# Side-chain changes in a nanobody against a Solirubrobacter acetyltransferase

A site built mostly from helices and loops, with nonpolar side chains lying among charged groups and exposed backbone, posed a mixed chemical problem: a binder had to cover the nonpolar surface without leaving buried polar groups unpaired. The target was a GNAT-family acetyltransferase from Solirubrobacter, possibly one domain of the full protein, and the binder was a 118-residue nanobody (VHH).

Target sequence: MFNQLTRRKEIPVTHSTLRIRQARHSDAAALERLAALDSSRMPHGDVLLAEVGDELWAALSLDDGHAVADPLRPSADAVLLLGQRGRQLRRRARRGAHARLRFA

Starting nanobody: EVQLVESGGGVVQPGRSLRLSCAASGFTISDYTMHWVRQAPGKGLEWIGNINTEGRKFYNPSLKSLVTISRDDSTNTLYLQMNSLRAEDTAIYYCARKDKNLVQLDYWGKGTLVTVSS

Predicted starting complex, target first:
């Protein structure tokens, strides 16, 4: 590990599951932190979050597909699953328009 | 042959200050976002903060008042200033480079140990 240092620390093996949910206003600070961690711009509009335990690992804009993720976590699978979920939800939104929380 | 070498760790008393250095070779440090990360005994990795290619700095909110990150482009060196050190700041401190494309820190130093003890 330390000679090359792997790109991630081991995830807790038990009791932590990945959840995907829509962002709320109360998530704004966590999203800012995540974007800073990933050296990336904030995702805008309707945003999906991927959490493991109580930790935010990744976020995806449903408007333009922009994703940010925590480079200190093994976030690759979380980003993949967010992409799959986002495509499902964008398909459903085209069939039925809904008002949603928006980020600037 | 990208390398990052941290230095400046040691045993310090609570309330004191310490500055850590991270000497980079094999790349130009200002071309990458550079991170400081620490790991306390028996705990996971904790992000301290970073400095991006434009020189903007971002910090873990729980540490923001205690730390300052800086970069000296002429010596290709990253710094972490830590103030008002507490026993809970005992950790191995790493510098790491953000990959330009992937969501990962692609190169890490071996770390420097800071022990805060009276």

Numbering ran sequentially along each chain, without an antibody scheme. Each mutant was made from and compared with the baseline, the best design up to that point. All structures and binding effects were computed, and would need confirming by experiment.

## F58Y

The predicted effect of F58Y on binding was positive. In CDR2, F58 had rested against target A36, and tyrosine kept that contact while also reaching target S39. Binder N50 gained packing against S39 as well. A ring with a polar tip probably suited this boundary between alanine and serine, and the mutant became the baseline.

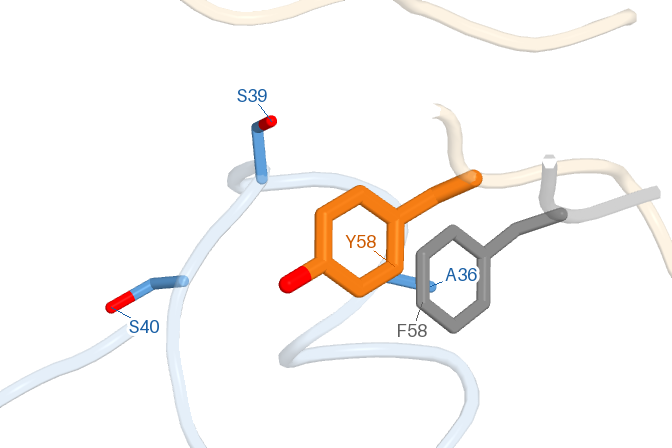
F58Y, with the old side chain in gray, the new one in orange and target A36, S39 and S40 in blue. Only one of the repeated predictions is pictured each time, with dashes for its possible hydrogen bonds; the text goes by what most predictions agree on, which may be fewer bonds.

## T33V/Q104E

For T33V/Q104E, modelled binding to the target was lower. In CDR1, valine packed against target S39, which threonine had only grazed. In CDR3, Q104 had brushed target P71, and glutamate extended this light contact to R73, P74 and S75. Binder K98 and V103 both lost their packing on P71, a plausible cost that could not be assigned to either change. Neither was kept.

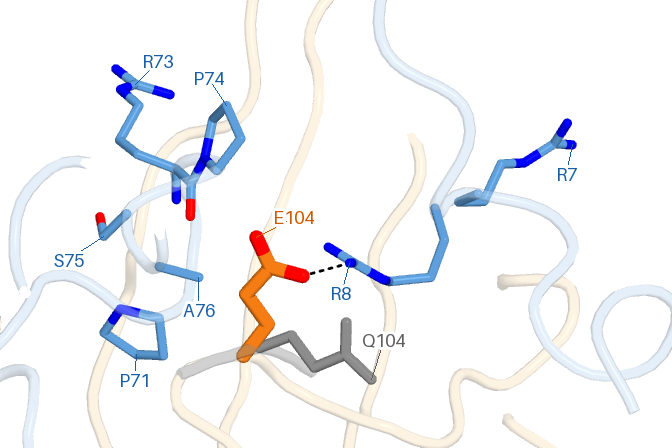
Q104E beside target R7, P71, R73, P74 and S75.

## N52K/Q104E

N52K/Q104E rendered the nanobody a far weaker binder in the prediction. N52 in CDR2 had lightly touched target S39, as Q104 had target P71. With both neutral amides replaced by charged groups, the nanobody could not be placed reliably on the target, leaving no new contacts to interpret. The baseline stood.

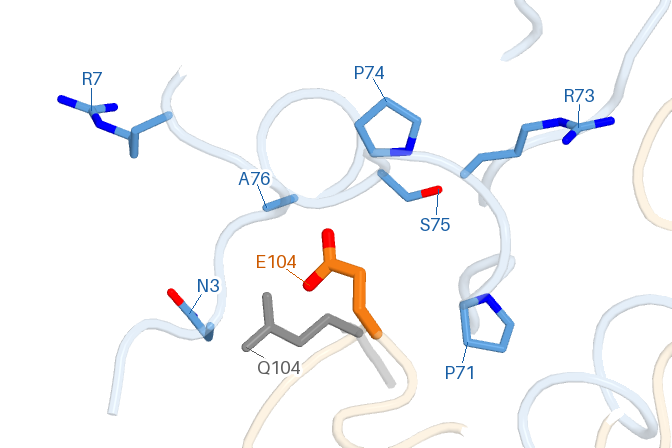
Q104E with target N3, R7, P71 and R73 to A76.

## T28S

The computed verdict on T28S was essentially no difference. This CDR1 position made no stable target contact as either threonine or serine, so the missing methyl group presumably had little to affect. The change was not adopted here.

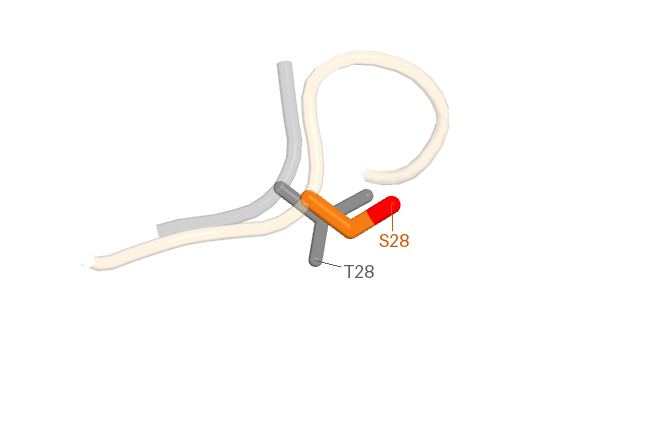
T28S, with no target residue near enough to be drawn.

## N52K

N52K alone amounted to a large predicted loss for binding, and was discarded. The slight contact between N52 and target S39 gave way to a complex with no dependable arrangement. Lysine was therefore enough to produce such a loss without Q104E, perhaps because a long, charged side chain fitted poorly beside this target loop.

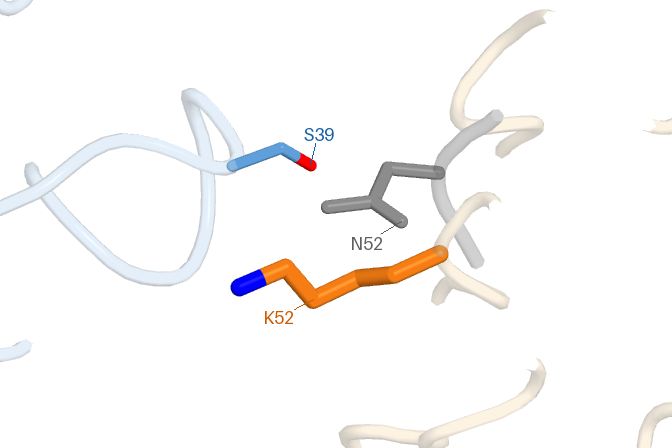
N52K beside target S39.

## Y107F

The modelled effect of Y107F on binding was about neutral. Y107 in CDR3 had lain against target L5, whereas phenylalanine found no lasting partner, and framework W108 lost its contact with target R8. These contacts near the target's N terminus apparently contributed little. Tyrosine was retained.

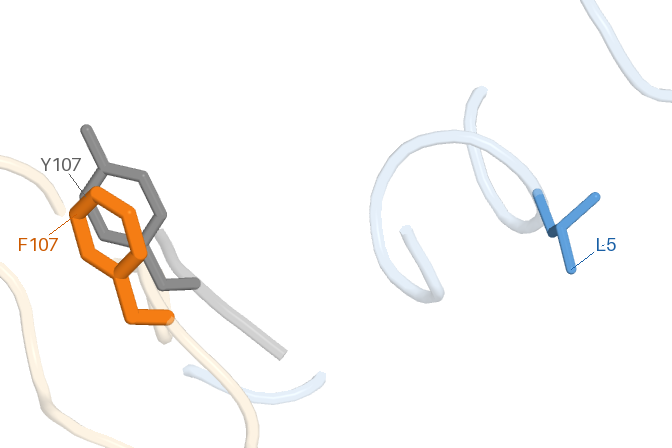
Y107F beside target L5.

## D106T

For D106T, predicted binding was lower. The backbone of D106 in CDR3 had formed a hydrogen bond to target R7, but threonine made no stable contact and the nanobody shifted. Binder V103 moved from target A69 and P71 to S75 and A76, Q104 met target R73, and K98 lost its packing on P71. Aspartate may have supported the loop's shape or complemented the nearby arginine's charge, and it stayed in place.

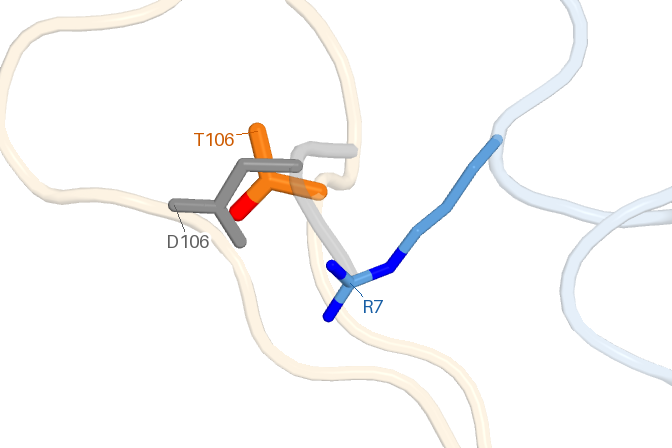
D106T beside target R7.

## H35T/N50F

H35T/N50F left the nanobody far less able to bind in the model. H35 in CDR1 had only skimmed target L37 and P71, but N50 in CDR2 had hydrogen-bonded to target S39 and the backbone of A36 and L37. The mutant had no trustworthy placement and was dropped. A phenyl ring cannot supply those bonds, which offered a likely explanation, although H35T could also have contributed.

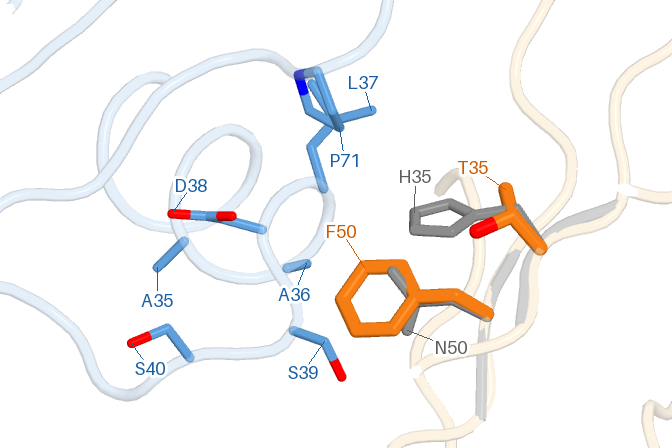
H35T/N50F laid onto the earlier design's pose, with target A35 to S40 and P71.

## V103W/L105Q

V103W/L105Q was judged far worse for predicted binding. In CDR3, V103 had packed against target A69 and P71, and L105 against P71 and L72. No reliable complex emerged for the mutant. Tryptophan may have crowded this nonpolar patch, or glutamine may have been too polar for it, but the two effects were not separated. Neither change was carried forward.

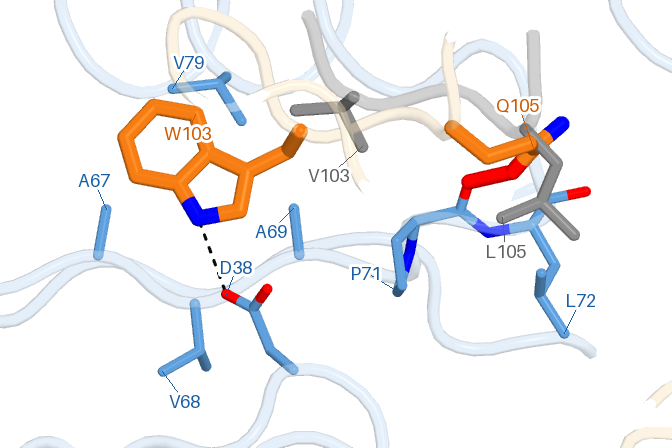
V103W/L105Q with target D38, A69, P71, L72 and V79.

## Y58W/V103S

Y58W/V103S represented a computed loss for binding. Tryptophan contacted target A36 and S39, just as tyrosine had. Serine at 103 kept target A69 and added a hydrogen bond to D38, but gave up P71. The nanobody shifted, with K98 also losing target P71 and W108 losing target R8. The new bond seemingly did not offset the lost packing, though neither change could be blamed alone. The baseline was unchanged.

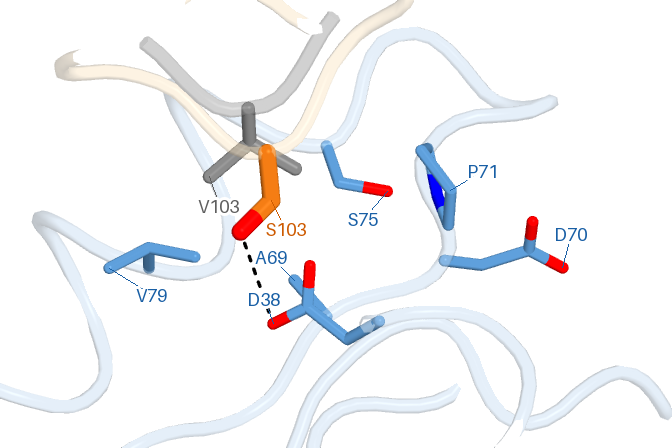
V103S with target D38, A69, P71, S75 and V79.

## Q104E/L105V

The expected effect of Q104E/L105V on binding was positive. Where Q104 had only brushed target P71, E104 packed against R73 and P74 and hydrogen-bonded to the backbone of S75 and A76. At 105, valine gave up leucine's contact with target L72 but kept P71 and formed a backbone-to-backbone hydrogen bond with it. As the nanobody shifted, framework V37 met L72, V103 moved from target A69 and P71 to S75 and A76, and W108 lost target R8.

S75 and A76 lay at the start of a target helix, where free backbone NH groups generally welcome a carboxylate. Glutamate had not made these bonds in T33V/Q104E, so the shorter residue at 105 may have allowed it to settle there. Both changes entered the baseline as a pair.

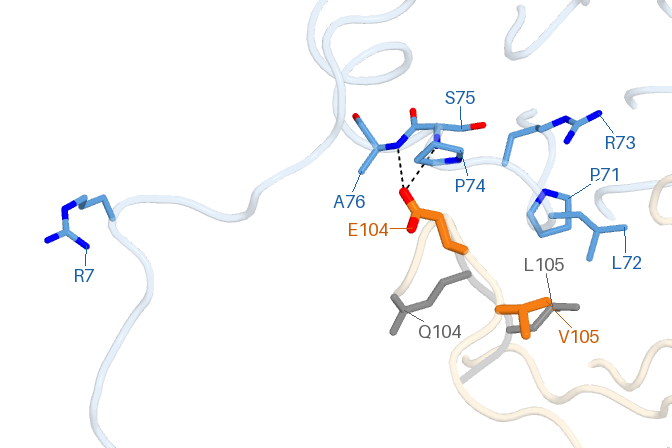
Q104E/L105V with target R7 and P71 to A76.

## T28S/K100P

For T28S/K100P, computed binding was higher, and both changes were carried forward. Neither position held a stable target contact before or after. Elsewhere, binder N52 gained a hydrogen bond to the backbone of target S39 and K98 a salt bridge with target D38, while E104 lost its packing on R73. Because T28S alone had been neutral on an earlier baseline, K100P was the likelier contributor, possibly by stiffening CDR3.

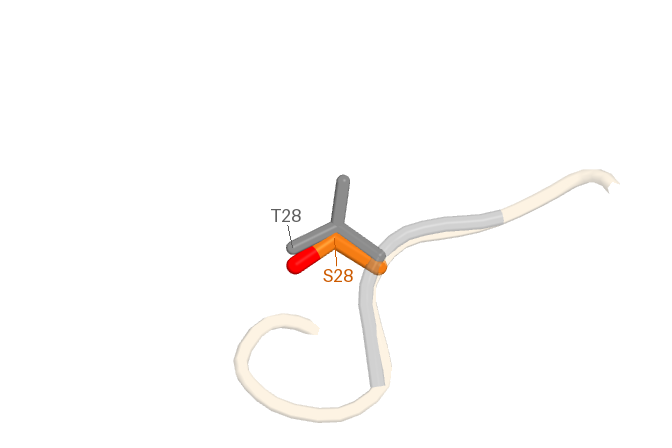
T28S, with the old binder laid onto the new pose and no target residue near enough to be drawn.

## V103L

V103L made the nanobody a much weaker predicted binder. Valine had contacted target S75, A76 and V79, whereas leucine retained only V79. Binder N50 and N52 each lost a hydrogen bond to target S39, and the salt bridge from K98 to target D38 disappeared. The longer side chain probably sat poorly against the helix and disturbed neighbouring parts of the interface. Valine was kept.

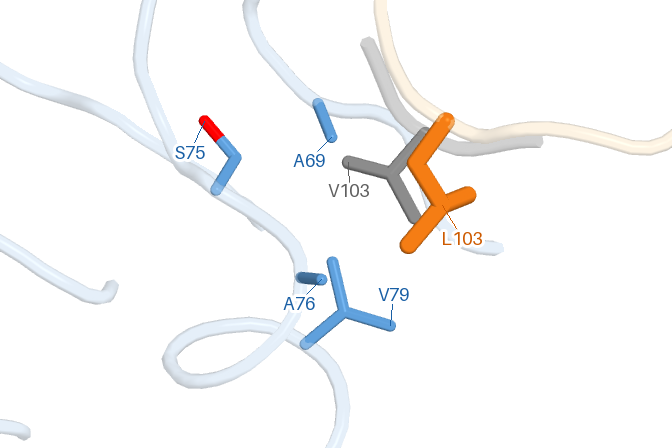
V103L with target A69, S75, A76 and V79.

## T33D/V105L

The prediction for T33D/V105L was worse binding. Aspartate packed against target S39, which T33 had scarcely reached. Leucine preserved both interactions with target P71 and regained L72, but binder W108 lost L72 and N52 lost a hydrogen bond to S39. Each new contact may thus have displaced an existing one, although the individual costs were unresolved. The pair was set aside.

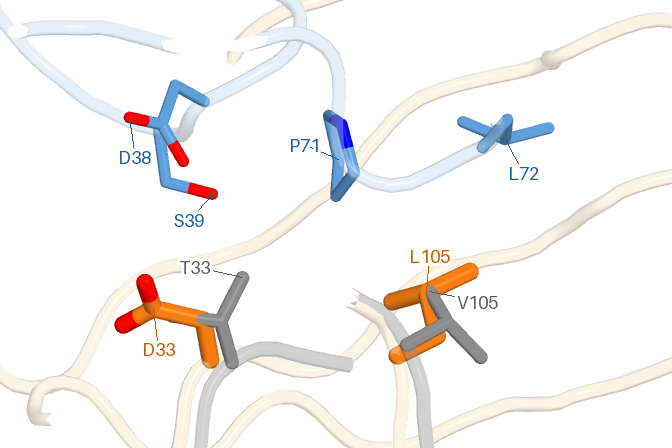
T33D/V105L with target D38, S39, P71 and L72.

## N52K/L102A

N52K/L102A came out as a modelled loss for binding and was not kept. N52 had made two hydrogen bonds to target S39, while lysine packed against it and retained only the backbone bond. Position 102 in CDR3 had no stable target contact in either form. Binder V105 gained target L72, but N50 lost its packing on S39 and K98 its salt bridge with D38. Lysine could evidently be accommodated in this background, yet its earlier result made it the more probable source of the loss.

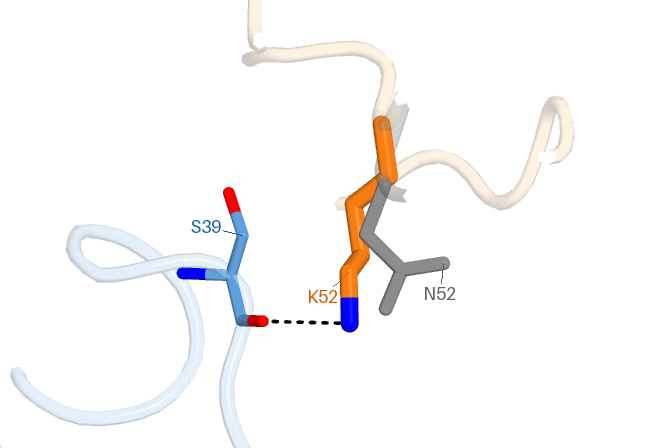
N52K next to target S39.

## I51N

The predicted effect of I51N on binding was roughly neutral. Isoleucine and asparagine at this CDR2 position both made only glancing contact with target S39, suggesting that the side chain played little part in recognition. Isoleucine remained.

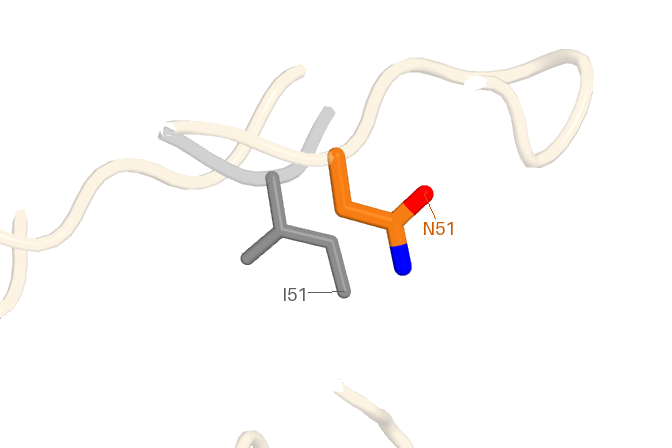
I51N, with no target residue close enough to be shown.

## T28S/F58Y/K100P/Q104E/L105V

The best design overall combined these five changes. It was predicted to bind far better than the starting nanobody, and its interface was modelled with confidence.

Final nanobody: EVQLVESGGGVVQPGRSLRLSCAASGFSISDYTMHWVRQAPGKGLEWIGNINTEGRKYYNPSLKSLVTISRDDSTNTLYLQMNSLRAEDTAIYYCARKDPNLVEVDYWGKGTLVTVSS

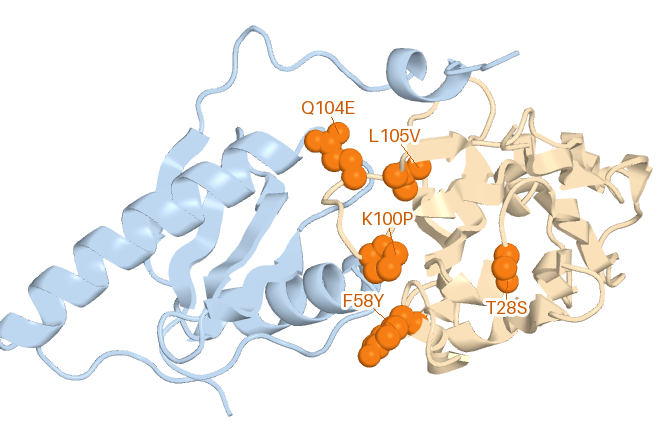
The whole final complex, with the target in pale blue, the binder in pale orange and side chains that differ from the start as orange spheres.

Along target A36 to S39, the predictions favored compact hydrogen-bonding side chains flanked by aromatic rings. Binder N50 and N52 bonded to the target backbone and S39, Y58 covered A36 and S39, and K98 paired with D38. Framework W47 bridged target A36, L37 and L72, with binder V37 and W108 adding nonpolar packing around L72.

Along target P71 to V79, they favored an acidic residue between two small, branched, nonpolar ones. Binder V103 fitted against S75, A76 and V79, E104 bonded to the start of the helix and formed a salt bridge with target R7, and V105 held P71. The benefit of E104 appeared only together with V105, and proline at 100 may have helped indirectly.

The predictions argued most directly against lysine at binder position 52, leucine at 103 and threonine at 106. Paired changes also cast doubt on phenylalanine at 50, valine or aspartate at 33, tryptophan or serine at 103, and glutamine at 105. Overall, they favored side chains that let the nanobody pair with the target's exposed backbone while keeping the adjacent nonpolar surface covered.